How does a binder grip a surface where greasy side chains lie among charges of both signs? Covering nonpolar groups is generally favorable, but a charge stripped of its water needs a partner in return. Our target, an ABM domain-containing protein, poses this problem across a site built from helix, strand and loop.

Target sequence: MVVLQIEHKVQNFDSWKKAFENDPIDRKKSGVRSYRIYRPGDDPNYVIIDLEFENLETAQNALSALRNLWTKVEGTVMFNPQIRILDLVETKVY

The binder is a nanobody with three binding loops, CDR1 to CDR3.

Starting sequence: QVQLVESGGGLVQPGGSLRLSCAASGFKLSYYDMTWVRQAPGKGPEWIATIYMEGKTKYADSTKGRFTISRDNAKNTLYLQMTSLKPEDTALYYCARSFYGYKSSYYPDYRGPGTQVTVSS

The two are predicted to dock like this:
Amino acid sequence: MVVLQIEHKVQNFDSWKKAFENDPIDRKKSGVRSYRIYRPGDDPNYVIIDLEFENLETAQNALSALRNLWTKVEGTVMFNPQIRILDLVETKVY
Amino acid sequence: QVQLVESGGGLVQPGGSLRLSCAASGFKLSYYDMTWVRQAPGKGPEWIATIYMEGKTKYADSTKGRFTISRDNAKNTLYLQMTSLKPEDTALYYCARSFYGYKSSYYPDYRGPGTQVTVSS
């Protein structure tokens, strides 16, 4: 399991959320198995997004699609995304 | 421990070719953006090429079409294939790992000591 973690500023969260929900990369076909969206508790215009993938290659292919999308939308609805690839080491539920 | 060690530099005639290698240890290349940078004596560093973590590449105009960045994830090694070398390409070449992904990816957190390339008749 690999997580592509993306974080960035947004101009307006509600507008960004609508654009995200419109799903321009087709997340399911791109191999996204699940996602989570976070905001800092005191900053409504910053987002952290975890996209979960089965493996590294699938995450990299999706990131290629995201970089192409970002050439169109960066500087308007969102700004300067930062990206990390994470290995999921452990999940525990109590 | 993160380490980057370059090799493959040397003396070459104008029009010649070299392949530089950058052996990485302590991390997986495919999880980071990787960059080649060169620095000629008395000049500031010049960005040459980046391979992004997803495999997309980008090149400086000065070397576009002559240099090719690539990686071998199994060997954890970054490459710079240089062709049609000119005296102006004489510099110390080093690889760097970038901490940032989009647009800000030239702020490296680790670099190697470099390998010297000298293009002279």

All structures and binding effects here are computed, and none has been measured. Numbering runs sequentially along each chain, without an antibody scheme. Each mutant is made from the incumbent, the best design so far, and compared with it. Residues belong to the binder unless assigned to the target.

## Mutant 1: positions 54 and 102

What happens if we change glutamate 54 to histidine and tyrosine 102 to leucine?

Prediction: The mutant ranks far lower. In the incumbent, Glu54 in CDR2 forms a salt bridge with target Arg67, while Tyr102 in CDR3 rests against target Trp70, Glu74 and Pro81. The mutant cannot be placed reliably, and losing either the charge or the ring could be responsible.

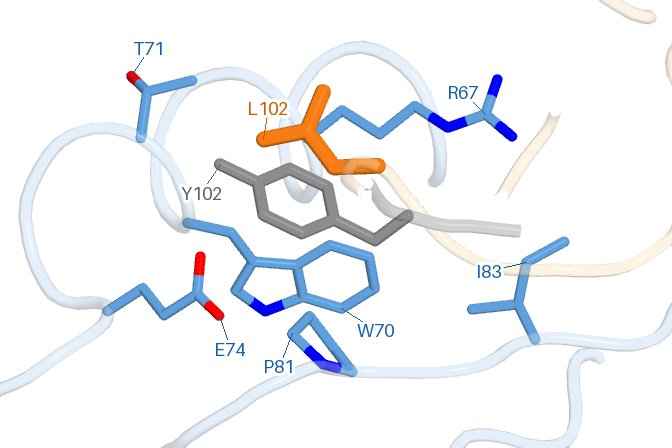
Tyrosine 102 to leucine, with the old side chain gray, the new one orange, and target residues including Trp70 and Pro81 blue. Only one of the repeated predictions is pictured each time, with dashes for its possible hydrogen bonds; some don't hold up in repeat predictions, and the text doesn't count them.

## Mutant 2: positions 30 and 31

In CDR1, what follows from serine 30 to threonine and tyrosine 31 to leucine?

Prediction: Binding is predicted to be severely impaired. The incumbent's Ser30 backbone hydrogen-bonds to target Gln60, and Tyr31 covers target Leu56 and Ile85 while hydrogen-bonding to target Asp87. No dependable pose emerges for the mutant, perhaps because leucine offers neither ring nor hydroxyl.

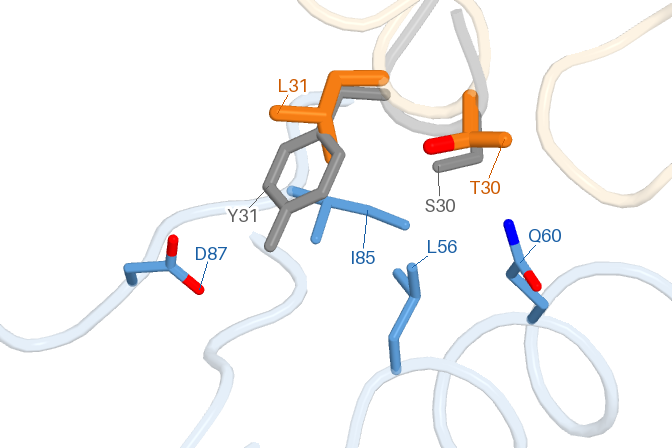
Serine 30 to threonine and tyrosine 31 to leucine, beside target Leu56, Gln60, Ile85 and Asp87.

## Mutant 3: positions 54 and 56

How does CDR2 respond to glutamate 54 to aspartate and lysine 56 to glutamine?

Prediction: The rank hardly moves, so the incumbent stays. Asp54 keeps the salt bridge to target Arg67, trading contact with target Gln60 for a hydrogen bond to target Ser64. Position 56 only grazes the surface either way. A shorter acid seems adequate.

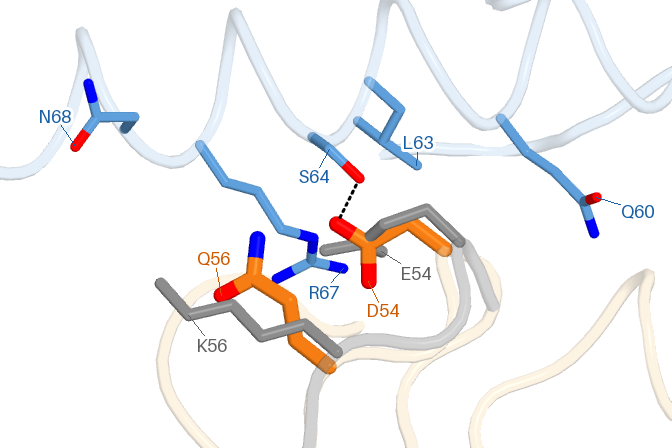
Glutamate 54 to aspartate and lysine 56 to glutamine, near target Ser64, Arg67 and Asn68.

## Mutant 4: position 100

What about tyrosine 100 to arginine, in CDR3?

Prediction: It ranks about level and is not kept. Both side chains lie against target Gln82, and the new charge finds no partner. Met53 gains contact with target Ile83, without evident benefit.

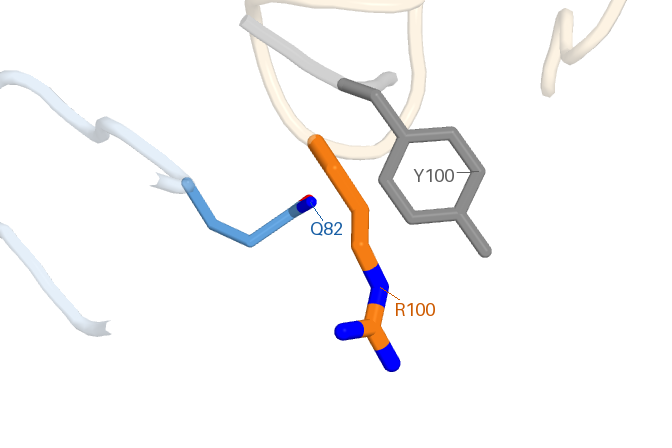
Tyrosine 100 to arginine, beside target Gln82.

## Mutant 5: positions 53 and 102

Where do methionine 53 to isoleucine and tyrosine 102 to tryptophan take us?

Prediction: This mutant ranks higher and becomes the incumbent. Ile53 retains methionine's packing against target Leu63 and Ile85. Trp102 keeps tyrosine's contacts, reaches target Thr71 and adds a backbone-to-backbone hydrogen bond with target Pro81, although Ser30 loses its bond to target Gln60. The broader ring plausibly helps, but the pair shares the credit.

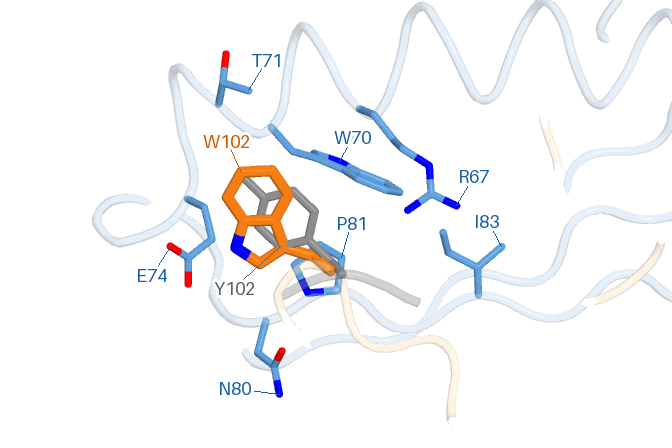
Tyrosine 102 to tryptophan, among target Trp70, Thr71, Glu74 and Pro81.

## Mutant 6: position 53

What does isoleucine 53 to glutamate do on its own?

Prediction: It ranks far lower. Ile53 sits against target Leu63 and Ile85, whereas the mutant has no convincing placement. The likely cost is forcing a carboxylate against hydrocarbon that cannot replace its water.

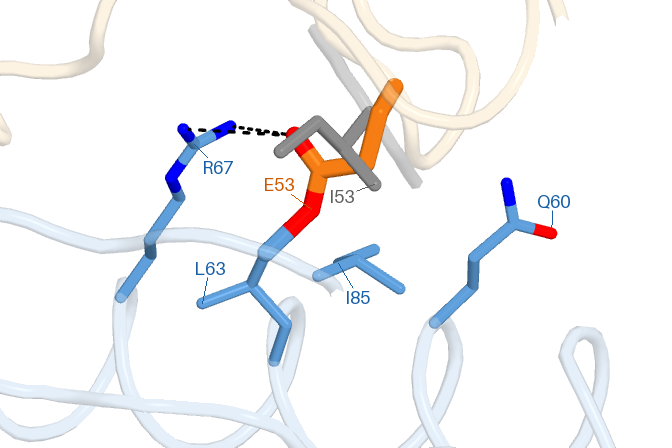
Isoleucine 53 to glutamate, near target Leu63 and Ile85.

## Mutant 7: positions 53 and 99

And isoleucine 53 to histidine, with phenylalanine 99 to histidine?

Prediction: The pair is predicted to impair binding greatly. Again the pose is uncertain. Phe99 has no lasting target contact to lose, so suspicion falls on a polar ring replacing Ile53 at the nonpolar patch.

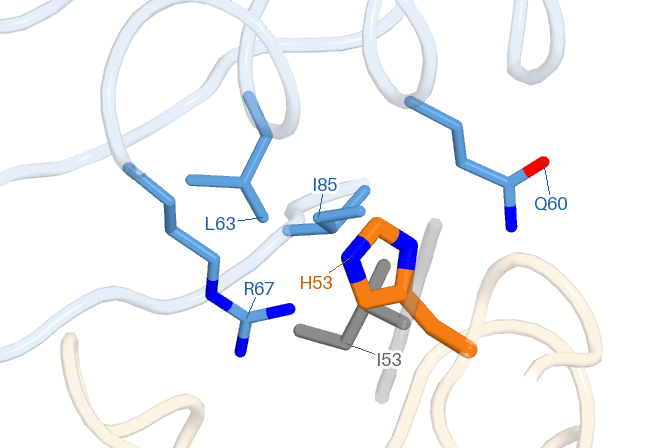
Isoleucine 53 to histidine, near target Gln60, Leu63 and Ile85.

## Mutant 8: positions 30 and 31

How do serine 30 to glutamine and tyrosine 31 to methionine fare?

Prediction: They rank lower. Gln30 leans on target Leu56, which serine only brushes. Met31 keeps target Ile85 but loses tyrosine's contacts with target Leu56 and Asp87, hydrogen bond included. A flexible nonpolar chain apparently does only part of tyrosine's job.

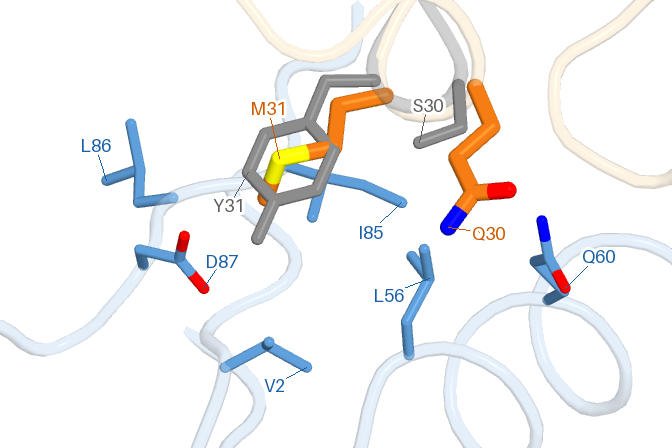
Serine 30 to glutamine and tyrosine 31 to methionine, beside target Leu56, Ile85 and Asp87.

## Mutant 9: position 100

What does tyrosine 100 to arginine do in the present incumbent?

Prediction: Here it ranks higher and is carried forward. Arg100 gives up tyrosine's packing on target Gln82, preserves the backbone bond with target Ile83 and forms a salt bridge with target Glu7. That pairing seems to outweigh resting against the like-charged target Arg84. The same mutation is neutral in mutant 4, so Ile53 and Trp102 may position the loop differently.

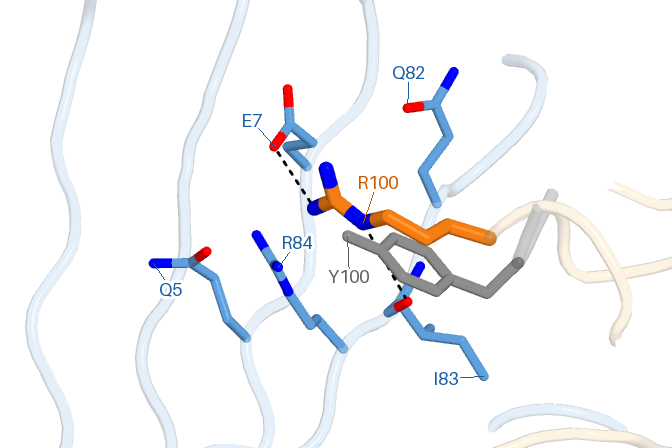
Tyrosine 100 to arginine, near target Glu7, Ile83 and Arg84.

## Mutant 10: positions 52 and 105

What should we expect from tyrosine 52 to arginine and serine 105 to arginine?

Prediction: The rank is essentially unchanged, and neither is kept. Like tyrosine, Arg52 lies against target Arg67, now bringing two positive charges together. Position 105 makes no stable contact before or after.

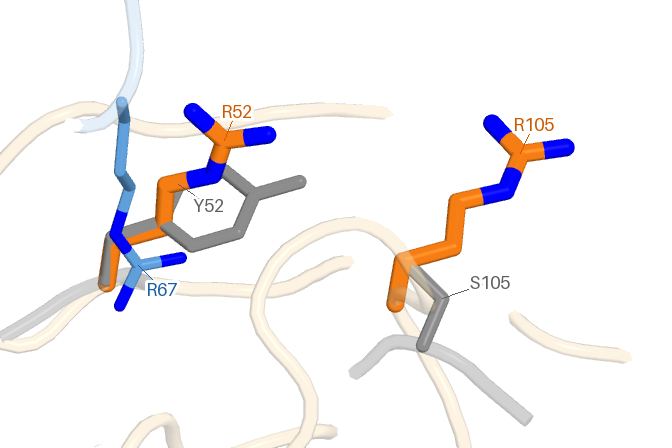
Tyrosine 52 to arginine and serine 105 to arginine, with target Arg67.

## Mutant 11: positions 31 and 100

What if tyrosine 31 to leucine accompanies arginine 100 to tyrosine?

Prediction: The mutant ranks far lower. It gives up the side chains that bond to target Asp87 and Glu7, and has no reliable pose. Notice that it differs from mutant 5, which does have one, only by Leu31. This points to Tyr31 as an anchor.

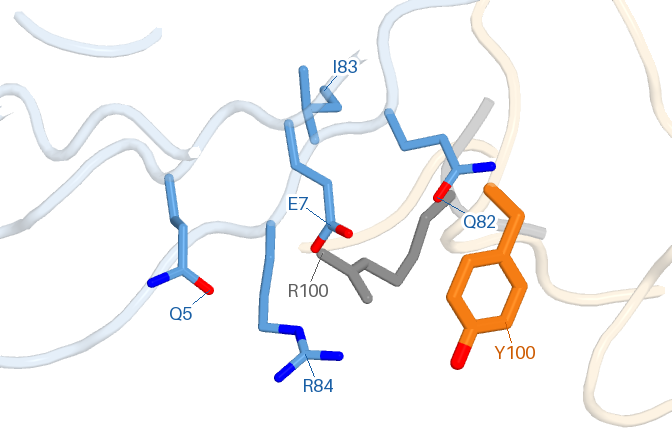
Arginine 100 to tyrosine, near target Glu7, Gln82 and Arg84.

## Mutant 12: positions 99 and 107

What comes of phenylalanine 99 to serine and tyrosine 107 to glutamate, both in CDR3?

Prediction: They are predicted to improve binding, and both are kept. Phe99 only skims target Gln82, and Tyr107 and both replacements lack persistent contacts. Nearby, Arg100 gains packing and Gly101 a backbone hydrogen bond, both with target Gln82. The effect may be indirect, through loop shape.

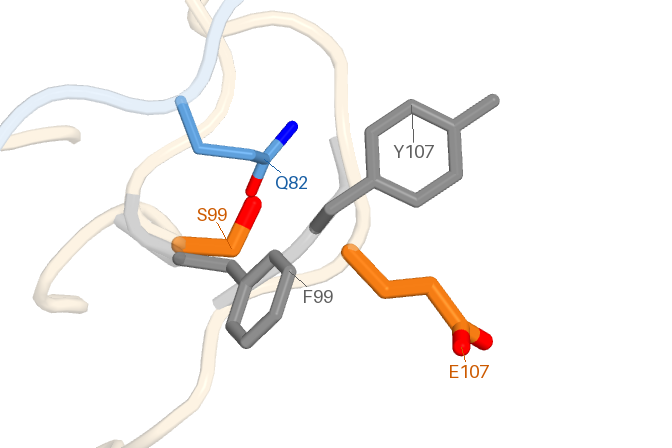
Phenylalanine 99 to serine and tyrosine 107 to glutamate, with target Gln82.

## Mutant 13: positions 30 and 54

How about serine 30 to leucine with glutamate 54 to tyrosine?

Prediction: This pair ranks far lower. Leu30 meets target Leu56 and Tyr54 lies along the target helix, but position 54's salt bridge to target Arg67 disappears. Target Asp87 also loses its salt bridge with binder Lys28 and its packing with binder Tyr31. Added bulk seems a poor exchange for paired charges.

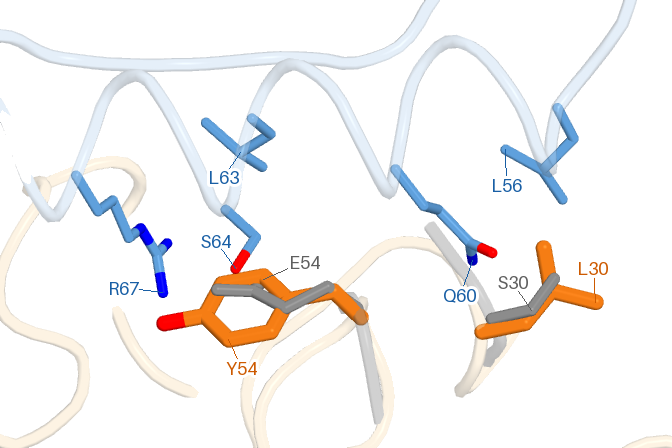
Serine 30 to leucine and glutamate 54 to tyrosine, along target Leu56, Gln60 and Arg67.

## Mutant 14: positions 52 and 106

What happens when tyrosine 52 to arginine comes with tyrosine 106 to glycine?

Prediction: The mutant ranks higher and takes over as incumbent. Arg52 again replaces tyrosine against target Arg67, and position 106 has no sustained contact in either form. The contacts do not explain the gain.

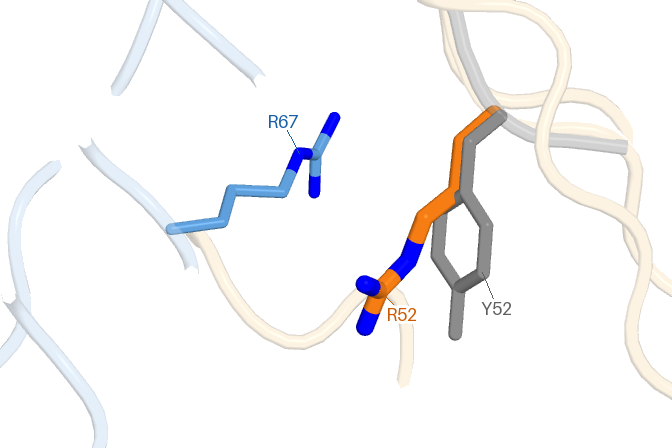
Tyrosine 52 to arginine, beside target Arg67.

## Mutant 15: positions 98 and 108

Where do serine 98 to alanine and proline 108 to tyrosine leave the design?

Prediction: Modelled binding is much the same, and the incumbent remains. Neither CDR3 position consistently engages the target, before or after.

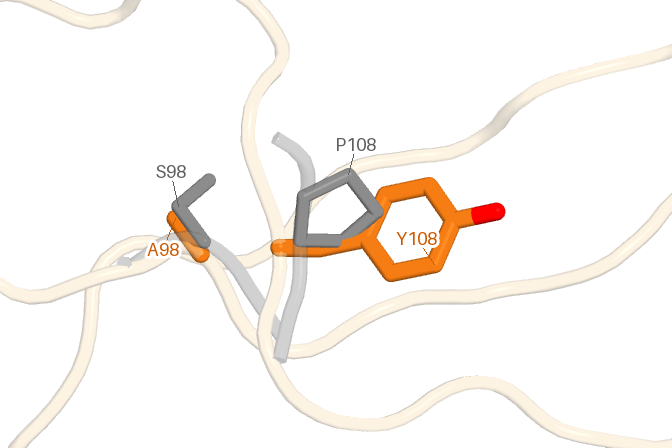
Serine 98 to alanine and proline 108 to tyrosine, with no target residue close enough to draw.

## Mutant 16: positions 102 and 105

What is the effect of tryptophan 102 to tyrosine with serine 105 to arginine?

Prediction: The mutations are predicted to impair binding. Tyr102 keeps the backbone bonds and the packing on target Trp70 and Pro81, but loses target Thr71, Glu74 and Asn80. Position 105 remains unengaged, so the smaller ring is the likelier cause.

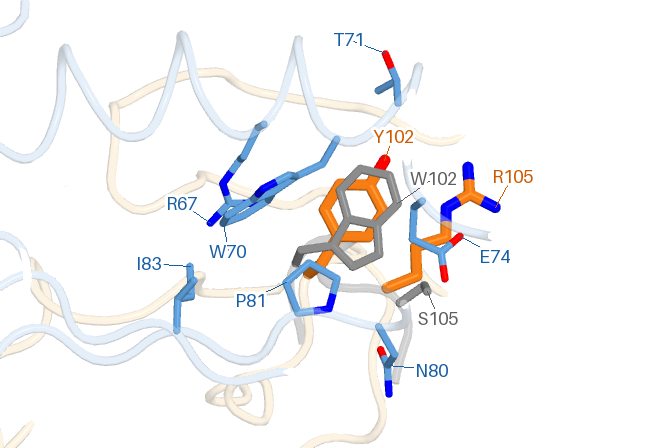
Tryptophan 102 to tyrosine and serine 105 to arginine, with target Trp70, Thr71, Glu74 and Pro81.

## Mutant 17: positions 58 and 98

What do lysine 58 to glutamate and serine 98 to alanine bring?

Prediction: The mutant roughly ties with the incumbent, which stays. Neither position holds a target contact in either design, which may be why even a charge reversal in CDR2 is tolerated.

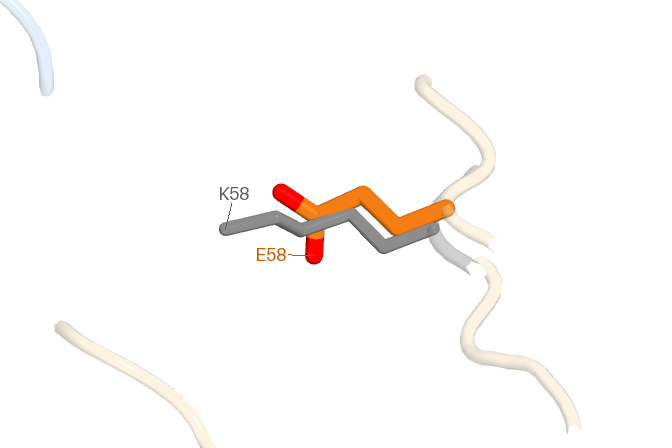
Lysine 58 to glutamate, with no target residue near enough to show.

## Mutant 18: positions 100 and 102

What if we swap two side chains, arginine 100 to tryptophan and tryptophan 102 to arginine?

Prediction: The swap ranks far lower. Trp100 spreads over the target strands but loses the salt bridge to target Glu7 and the backbone bond to target Ile83. Arg102 leaves the patch around target Trp70 for target Tyr46. Each chemistry apparently needs its own place.

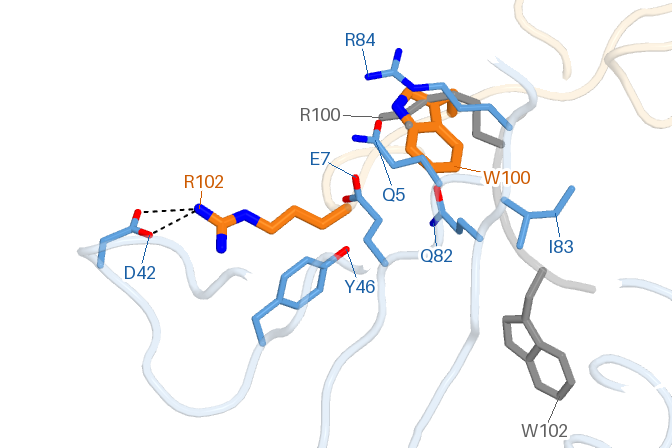
Arginine 100 to tryptophan and tryptophan 102 to arginine, the old binder overlaid on the new pose, near target Glu7, Tyr46 and Arg84.

## Mutant 19: positions 53 and 102

How do isoleucine 53 to glutamine and tryptophan 102 to alanine compare with the incumbent?

Prediction: Binding is expected to be greatly impaired. Gln53 gains hydrogen bonds to target Arg67 and the backbone of target Ile83, but loses target Ile85. Ala102 retains its backbone bonds yet packs only against target Pro81. The new polar bonds seem unable to repay the lost packing.

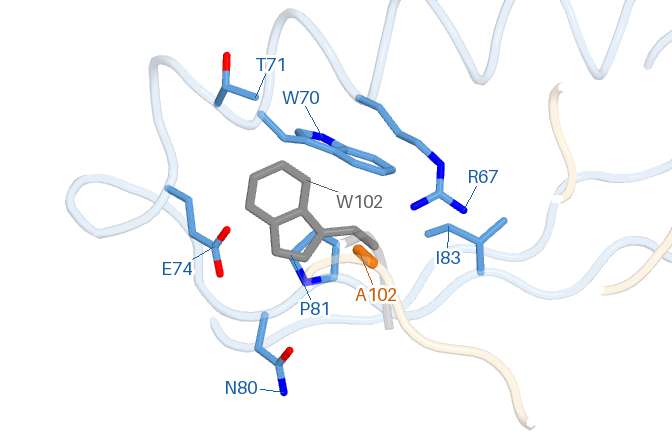
Tryptophan 102 to alanine, among target Trp70, Glu74 and Pro81.

## What does this target want?

The best design is mutant 14, which ranks far higher than the start. It carries Arg52, Ile53, Ser99, Arg100, Trp102, Gly106 and Glu107.

Final sequence: QVQLVESGGGLVQPGGSLRLSCAASGFKLSYYDMTWVRQAPGKGPEWIATIRIEGKTKYADSTKGRFTISRDNAKNTLYLQMTSLKPEDTALYYCARSSRGWKSSGEPDYRGPGTQVTVSS

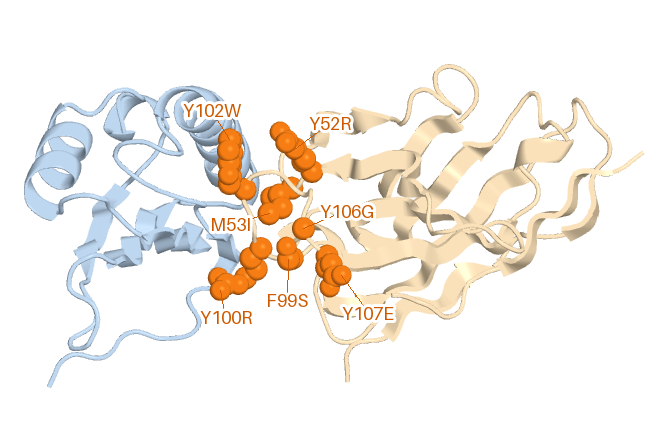
The whole final complex, target pale blue and binder pale orange, with side chains that differ from the start as orange spheres.

The predictions favor three packing anchors. Position 31 wants tyrosine, whose ring covers target Leu56 and Ile85 while it hydrogen-bonds to target Asp87. Position 53 wants a nonpolar side chain, such as isoleucine, against target Leu63 and Ile85. Position 102 wants a broad aromatic ring, preferably tryptophan, spanning target Trp70 and Pro81.

Around these anchors, the predictions favor paired charges: Asp33 and an acid at 54 facing target Arg67, Arg100 reaching target Glu7, and Lys28 meeting target Asp87, although positions 28 and 33 are never varied. The backbone of residues 100 to 102 also hydrogen-bonds along target Pro81 to Ile83. The mutations at 52, 99, 106 and 107 arrive in pairs, so their individual worth is uncertain.

The designs to avoid, by these predictions, put a polar or charged side chain at 53, remove the ring at 31, shrink or replace the ring at 102, or trade the acid at 54 for bulk.